# A nanobody against an Acetobacteraceae phosphotransferase

The starting design is a 115-residue nanobody modelled against a phosphotransferase from Acetobacteraceae, which it meets with all three CDR loops and part of its framework.

Target sequence: MTRDGILALIPHQGAMCMLDRVLDWNADRITCESAAHLSDANPLRREGRLGIVCGAEFAFQAAALHGALLAGGVPQRAGYVAAMRLTLVGADRLDDTRFGLLKISSMLELNDPGGLIYGFALQAEDGTALLQGRGTIAFPA

Starting design: QVQLQESGGGLVQPGGSLRLSCAASGSISSFPVLGWYRQPPGKQREWVATILSDDSINYADSVKGRFAISRDNAKNTVYLQMNDLKPEDTAVYYCNAVRRGRPSWGQGTQVTVSS

Predicted structure:
Amino acid sequence: MTRDGILALIPHQGAMCMLDRVLDWNADRITCESAAHLSDANPLRREGRLGIVCGAEFAFQAAALHGALLAGGVPQRAGYVAAMRLTLVGADRLDDTRFGLLKISSMLELNDPGGLIYGFALQAEDGTALLQGRGTIAFPA
Amino acid sequence: QVQLQESGGGLVQPGGSLRLSCAASGSISSFPVLGWYRQPPGKQREWVATILSDDSINYADSVKGRFAISRDNAKNTVYLQMNDLKPEDTAVYYCNAVRRGRPSWGQGTQVTVSS
């Protein structure tokens, strides 16, 4: 799936879309690829830097995309991140050309009418672990 | 948005085949995401198959190897070829198209697999 397909399935548009391509997906997981961490136009930058925790936004967009694929469309009500827990932090900042293309993996661990739980991992192109964690996506009433 | 109409459902014996068609009221070539979903009796709607604008295809594990999604852009039609049908494939089958964040759904066609 190319960027145009991704933009059809998530609410994030323009430079706020952190995903470039879907590499693979099934009912349980999705893997995406991105170079958005290297873009000067990335709206998550602060003082010219893209902190490693910004990788969680890449992961949550991949999770939203996966949910839209399974549901057959974007939910009428936007979801939000209700909770996040990081389990691995492998770098200080994400905007490092040595990482190459990022690989973003999101795995569906709980699917409930009130919300979703996704585990996630970001890797550099060479497989180096950069960020791992879990997130809870809630849908407002 | 686009209007979608499924057809080709019916009653079939186990091991049989059906081909579902989804006729669109407009061009399907402009839709990045086309898919089939099903709702078994008393259960929630579940994903079956997806075909993307780049012709990449994904299947649910329960149908992989037995079902085939395809499209004919000239006829504005999406197909689901269903082979080796089983009683657990009994459901209302829905066609889906997504563009610019907005889904379009058909009204569904019943498939019943029974001896």

Numbering runs sequentially along each chain, with no antibody scheme. In CDR1, Pro32 and Val33 rest against target Ala8 and Leu9, in a helix. In CDR2, Leu52 meets target Met1, while Thr50 and Asn58 join framework Trp47 around target Trp25, on a strand. Framework Tyr37 and Trp105, with Asn96 of CDR3, gather at target Gly72, in a loop.

The structures are computed rather than measured, as is every judgement of whether a change strengthens, weakens or preserves binding. Each variant carries substitutions in the nanobody and is compared with the template, the best design so far, from which it is made.

## 1. Positions 52 and 58

The predicted affinity conferred by Leu52 to Ile and Asn58 to Ala trails that of the template by a wide margin. In the template, Asn58 lies against target Trp25 and hydrogen-bonds to both its backbone and its side chain. Alanine cannot make those bonds, which may be why the variant cannot be placed reliably, though isoleucine also changes the shape offered to target Met1.

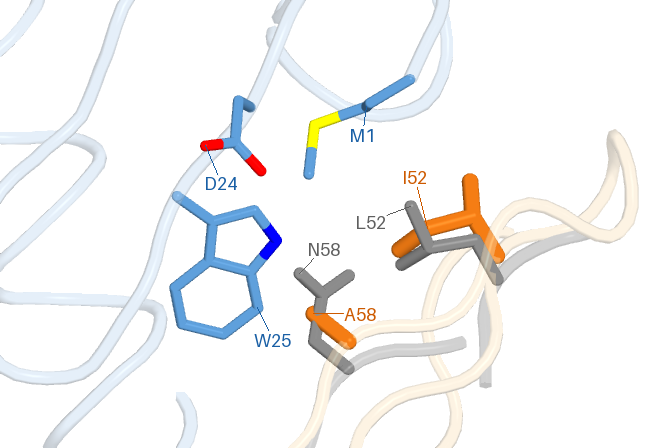
Asn58 to Ala and Leu52 to Ile, with old side chains in gray, new ones in orange, and target Met1, Asp24 and Trp25 in blue. Here and below, any dashes link polar atoms that lie close in one sampled model; the text goes by what most predictions agree on, which may be fewer bonds.

## 2. Positions 33, 99 and 101

Where Val33 to Ala, Arg99 to His and Gly101 to Met are made, predicted affinity climbs, and this variant becomes the template. Met101 in CDR3 keeps glycine's backbone hydrogen bond with target Ala8 and adds packing against target Ala8, Leu9, Ile10, Pro11 and Val74. Covering this nonpolar patch plausibly helps, although no substitution is isolated.

Other contacts shrink. Ala33 gives up target Leu9 and only grazes Leu69, His99 loses arginine's faint touch on target Ala8, and binder Pro103 loosens from target Gly73.

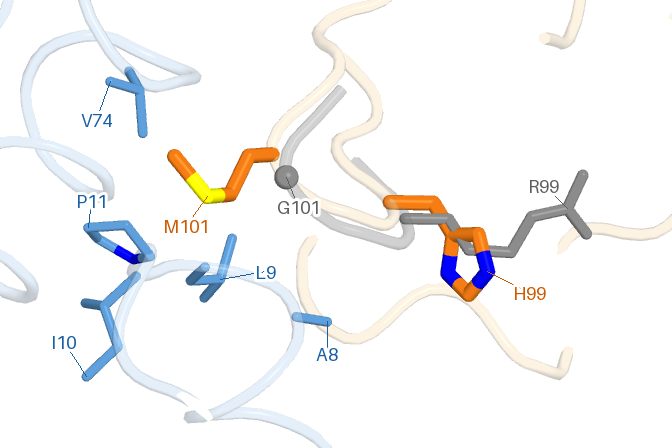
Gly101 to Met and Arg99 to His, with target Ala8 through Pro11 and Val74.

## 3. Positions 58 and 103

For the variant with Asn58 to Asp and Pro103 to Leu, the interface is predicted to bind far worse. No dependable binding geometry emerges. Aspartate lacks asparagine's side-chain hydrogen-bond donor and brings a negative charge near target Asp24, so it may suit the Trp25 site poorly. Pro103 only brushes target Gly72 and Gly73, but its ring could help shape CDR3.

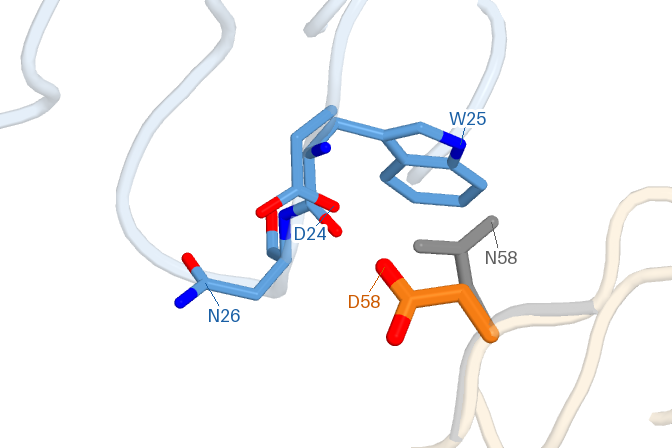
Asn58 to Asp, overlaid on the template's pose, with target Asp24, Trp25 and Asn26.

## 4. Positions 33 and 101

The computed affinity conferred by Ala33 to Val and Met101 to Gly falls far below the template's. Glycine removes the side chain covering the target patch around Pro11, and the nanobody's placement becomes uncertain. Yet both substitutions restore starting residues, leaving His99 as the only difference from the starting design, so the contacts do not fully explain the drop.

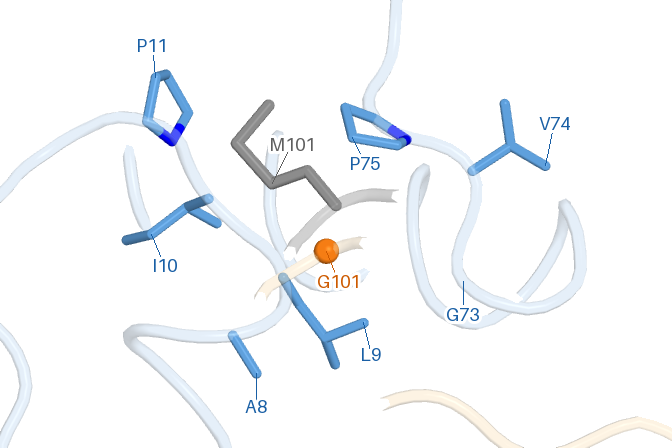
Met101 to Gly, with target Ala8 through Pro11 and Gly73 through Pro75.

## 5. Positions 58 and 101

Where Asn58 to Asp and Met101 to Gly are made, modelled affinity drops sharply. The variant has no trustworthy pose. It alters a hydrogen-bond partner of target Trp25 and removes the methionine packing around target Pro11, and either could contribute.

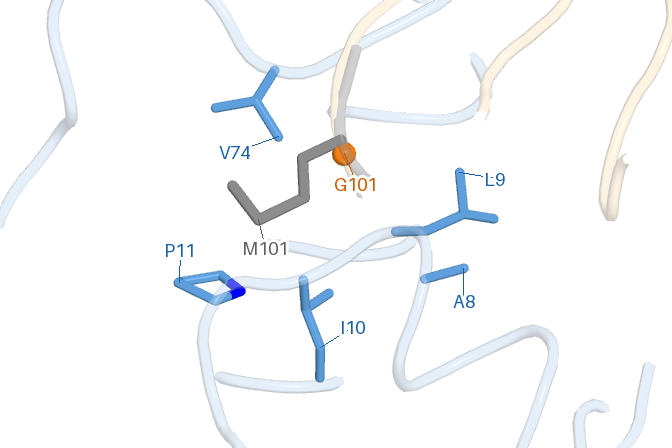
Met101 to Gly, overlaid on the template's pose, with target Ala8 through Pro11 and Val74.

## 6. Positions 32 and 58

For the variant with Pro32 to Gly and Asn58 to Asp, binding is expected to be much worse. Pro32 sits against target Gly5 and Ala8 in the template, and glycine removes that ring and may loosen CDR1. As with the earlier replacements of Asn58, no clear pose results. This suggests the asparagine matters, although it has not been changed alone.

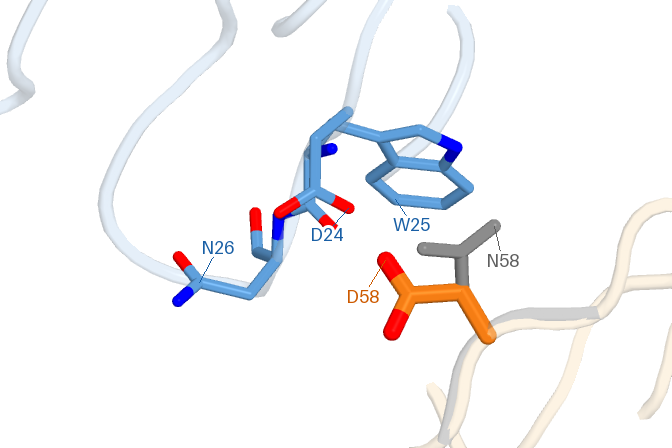
Asn58 to Asp, superposed on the template's pose, with target Asp24, Trp25 and Asn26.

## 7. Positions 96 and 101

The predicted affinity conferred by Asn96 to Ser and Met101 to Phe lags far behind the template's. Asn96 hydrogen-bonds to the backbone of target Gly72, which the shorter serine may not reach. A rigid phenyl ring may also fit the target's nonpolar patch less well than flexible methionine. The modelled complex is too uncertain to distinguish these explanations.

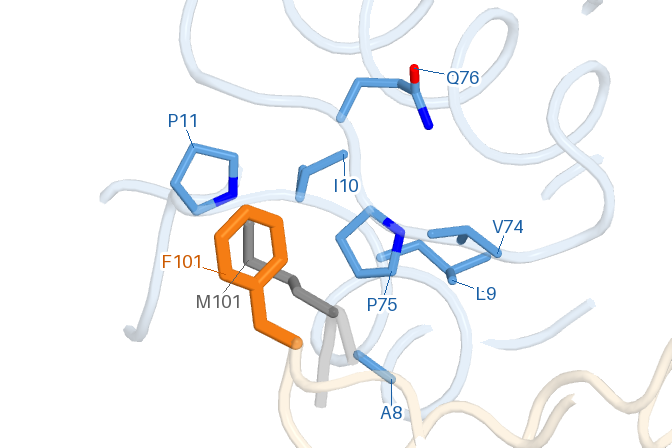
Met101 to Phe, with target Ala8 through Pro11 and Val74 through Gln76.

## 8. Positions 32, 101 and 103

Where Pro32 to Asp, Met101 to Leu and Pro103 to Val are made, computed affinity falls steeply. The nanobody finds no convincing position. Losing two prolines may relax both loops, and aspartate puts a charge where Pro32 meets the uncharged target Gly5 and Ala8. Leucine keeps position 101 nonpolar, but is branched and has less reach than methionine.

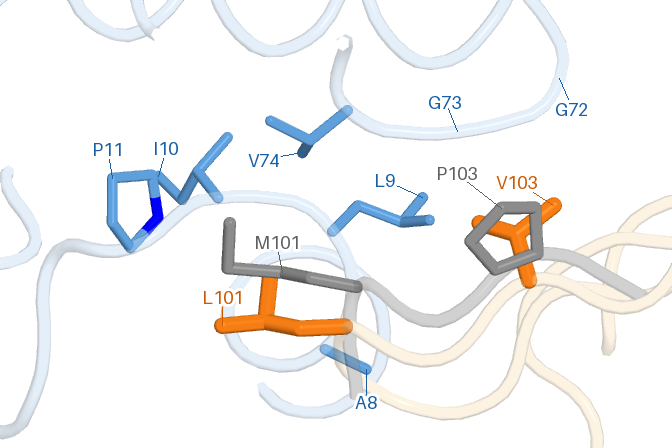
Met101 to Leu and Pro103 to Val, overlaid on the template's pose, with target Ala8 through Pro11 and Gly72 through Val74.

## 9. Positions 52 and 100

For the variant with Leu52 to Asn and Arg100 to Phe, the modelled interface binds far worse. Its new contacts cannot be assigned reliably. Polar asparagine may be a poor neighbour for target Met1. Arg100 in CDR3 only skims target Ala8, so its contacts say little about the effect of phenylalanine.

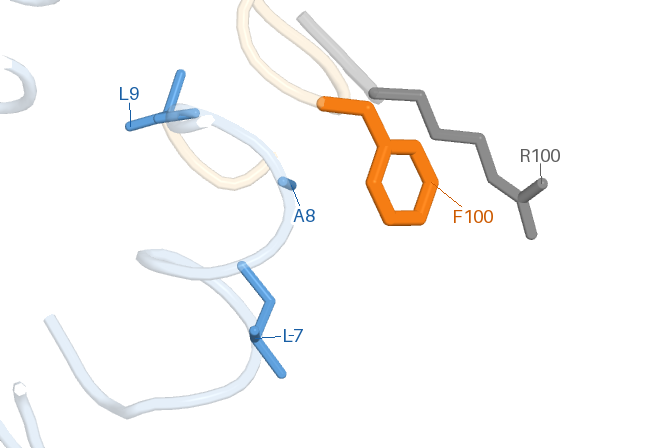
Arg100 to Phe, overlaid on the template's pose, with target Leu7, Ala8 and Leu9.

## 10. Positions 33 and 100

The predicted affinity conferred by Ala33 to Leu and Arg100 to Lys roughly equals that of the template, which stays in place. Leu33 packs against target Leu9 and Leu69, where alanine only grazes Leu69, so there seems to be room for a larger nonpolar group but no evident reward. Lys100 preserves arginine's positive charge and light contact with target Ala8.

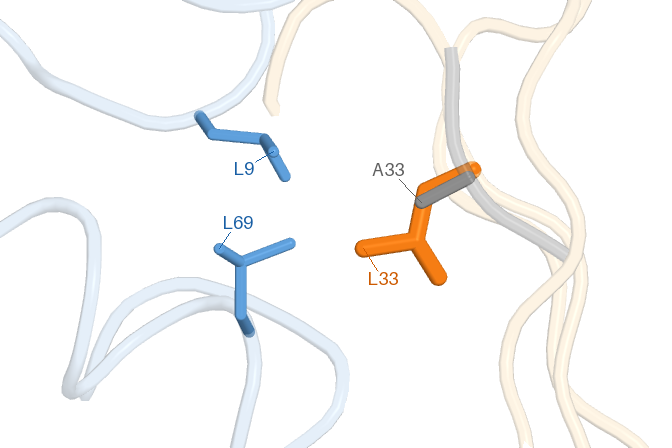
Ala33 to Leu, with target Leu9 and Leu69.

## 11. Positions 33, 50 and 100

Where Ala33 to Val, Thr50 to Trp and Arg100 to Phe are made, expected affinity drops a long way. No credible pose is found. Thr50 already lies against target Trp25, so a bulky indole may crowd that site. Valine is a modest change beside target Leu69, while Phe100, shared with variant 9, removes a charge and may also contribute.

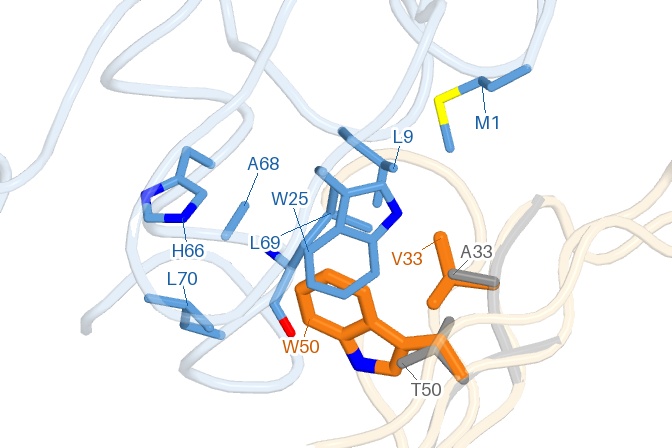
Thr50 to Trp and Ala33 to Val, overlaid on the template's pose, with target residues including Leu9, Trp25, Leu69 and Leu70.

## 12. Positions 52 and 101

For the variant with Leu52 to Ala and Met101 to Gly, the interface is predicted to bind far better, and it becomes the template. Ala52 still packs against target Met1, and binder Ser56 gains a hydrogen bond to that residue's backbone. Gly101 gives up the methionine packing but keeps the backbone bond with target Ala8.

Met101 to Gly also appears in variants 4 and 5, which fare badly, so Ala52 is the likelier source of the gain, perhaps by letting CDR2 settle closer. Methionine is evidently dispensable in this setting.

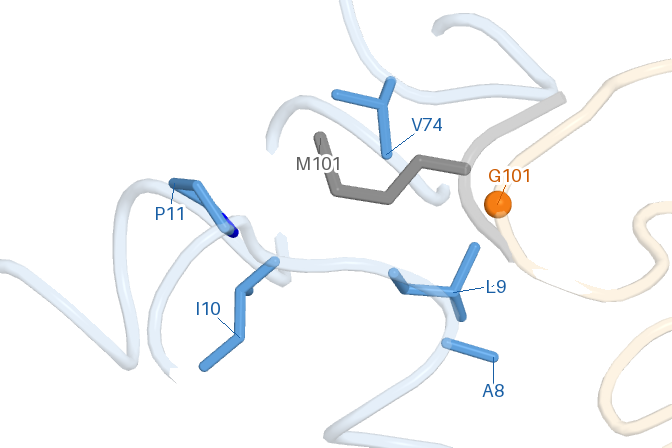
Met101 to Gly, with target Ala8 through Pro11 and Val74.

## 13. Positions 50 and 103

The computed affinity conferred by Thr50 to Tyr and Pro103 to Tyr falls far short of the new template's. Thr50 and Pro103 fit against target Trp25 and Gly73, respectively, and with large rings at both positions the pose becomes uncertain. Crowding at position 50 would agree with variant 11, while a need for Pro103 would agree with variants 3 and 8.

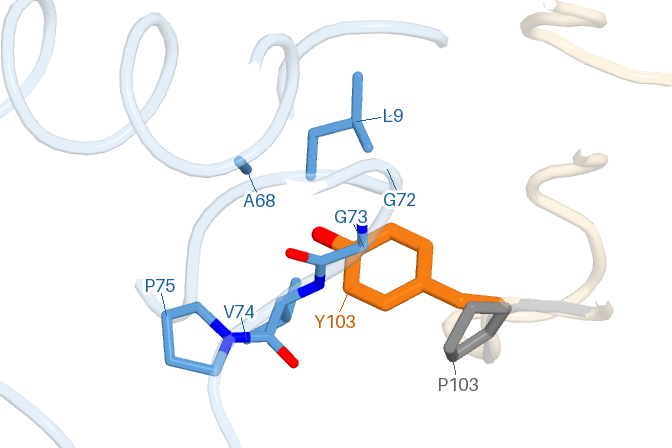
Pro103 to Tyr, overlaid on the template's pose, with target Leu9, Ala68 and Gly72 through Pro75.

## 14. Positions 29 and 33

Where Ser29 to Thr and Ala33 to Val are made, predicted affinity climbs, and both are carried forward. Ala33 only brushes target Met1, Leu9 and Leu69, whereas valine packs against target Gly5 and Leu9. Binder Pro32 shifts from target Gly5 to Asp4, and binder Asp54 gains a hydrogen bond to the backbone of target Thr2. Position 29 has no stable target contact before or after, so valine offers the more direct explanation, though Thr29 could act through loop shape.

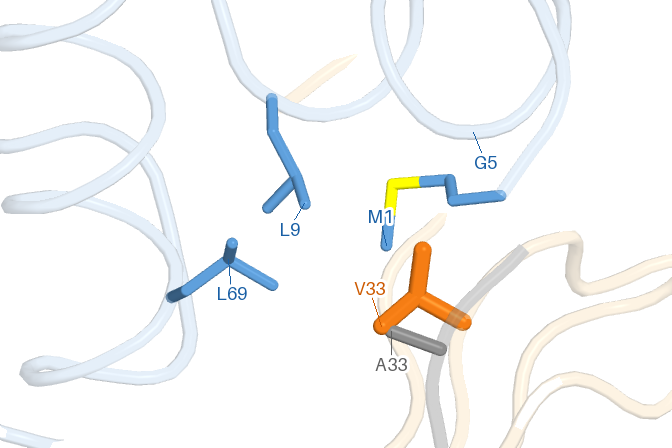
Ala33 to Val, with target Met1, Gly5, Leu9 and Leu69.

## 15. Positions 32 and 98

For the variant with Pro32 to Gly and Val98 to Ile, the modelled interface binds worse, and the template is kept. Proline's packing against target Asp4 and Ala8 dwindles to a faint touch on Ala8, and binder Val33 trades target Gly5 for Leu69. Ile98 in CDR3 keeps target Leu9 and adds Gly72 and Gly73, and binder Asp61 is no longer close to the like-charged target Asp28. The looser hold on the helix probably outweighs these apparent gains, though isoleucine may itself be a poor fit.

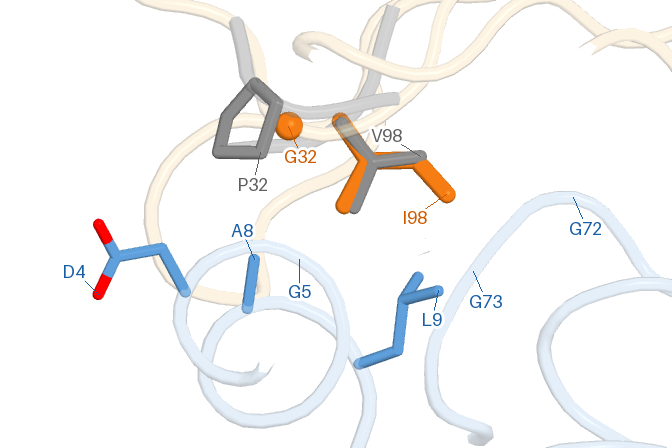
Val98 to Ile and Pro32 to Gly, with target Asp4, Gly5, Ala8, Leu9, Gly72 and Gly73.

## The final design and what the target wants

The best design overall is variant 14: QVQLQESGGGLVQPGGSLRLSCAASGSITSFPVLGWYRQPPGKQREWVATIASDDSINYADSVKGRFAISRDNAKNTVYLQMNDLKPEDTAVYYCNAVHRGRPSWGQGTQVTVSS

It differs from the start by Ser29 to Thr, Leu52 to Ala and Arg99 to His, and is predicted to bind far better, through a confidently modelled interface.

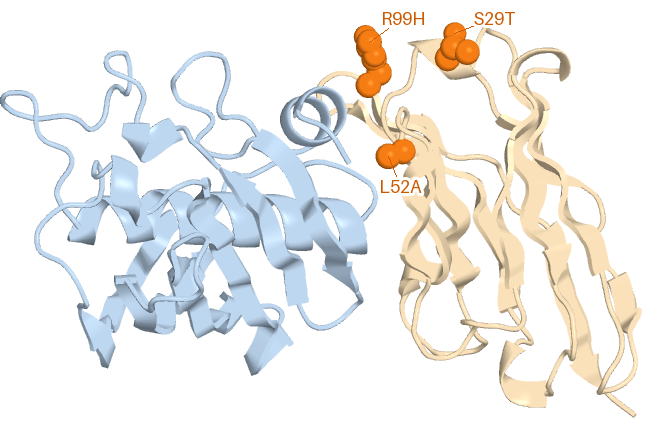
The final complex, with the target in pale blue, the binder in pale orange and side chains that differ from the start as orange spheres.

Around target Trp25, the predictions favor Trp47, a compact Thr50 and the amide of Asn58, which hydrogen-bonds to target Asp24 and Trp25. At the target's N-terminus they favor a small nonpolar Ala52, with Asp54 and Ser56 bonding to the target backbone. Binder Tyr37 and Asn96 likewise bond to backbone at target Gly72, with Trp105 alongside, although the framework residues are never varied.

Along the target helix from Asp4 to Leu9, the predictions favor Pro32 and modest nonpolar side chains such as Val33 and Val98. Position 101 bonds to target Ala8 and Val74 through its backbone, so glycine suffices when Ala52 is present.

The predictions argue against replacing Asn58 or the prolines at 32 and 103, and against aromatic rings at 50 or 100. Each of these cautions is inferred from variants carrying several substitutions at once.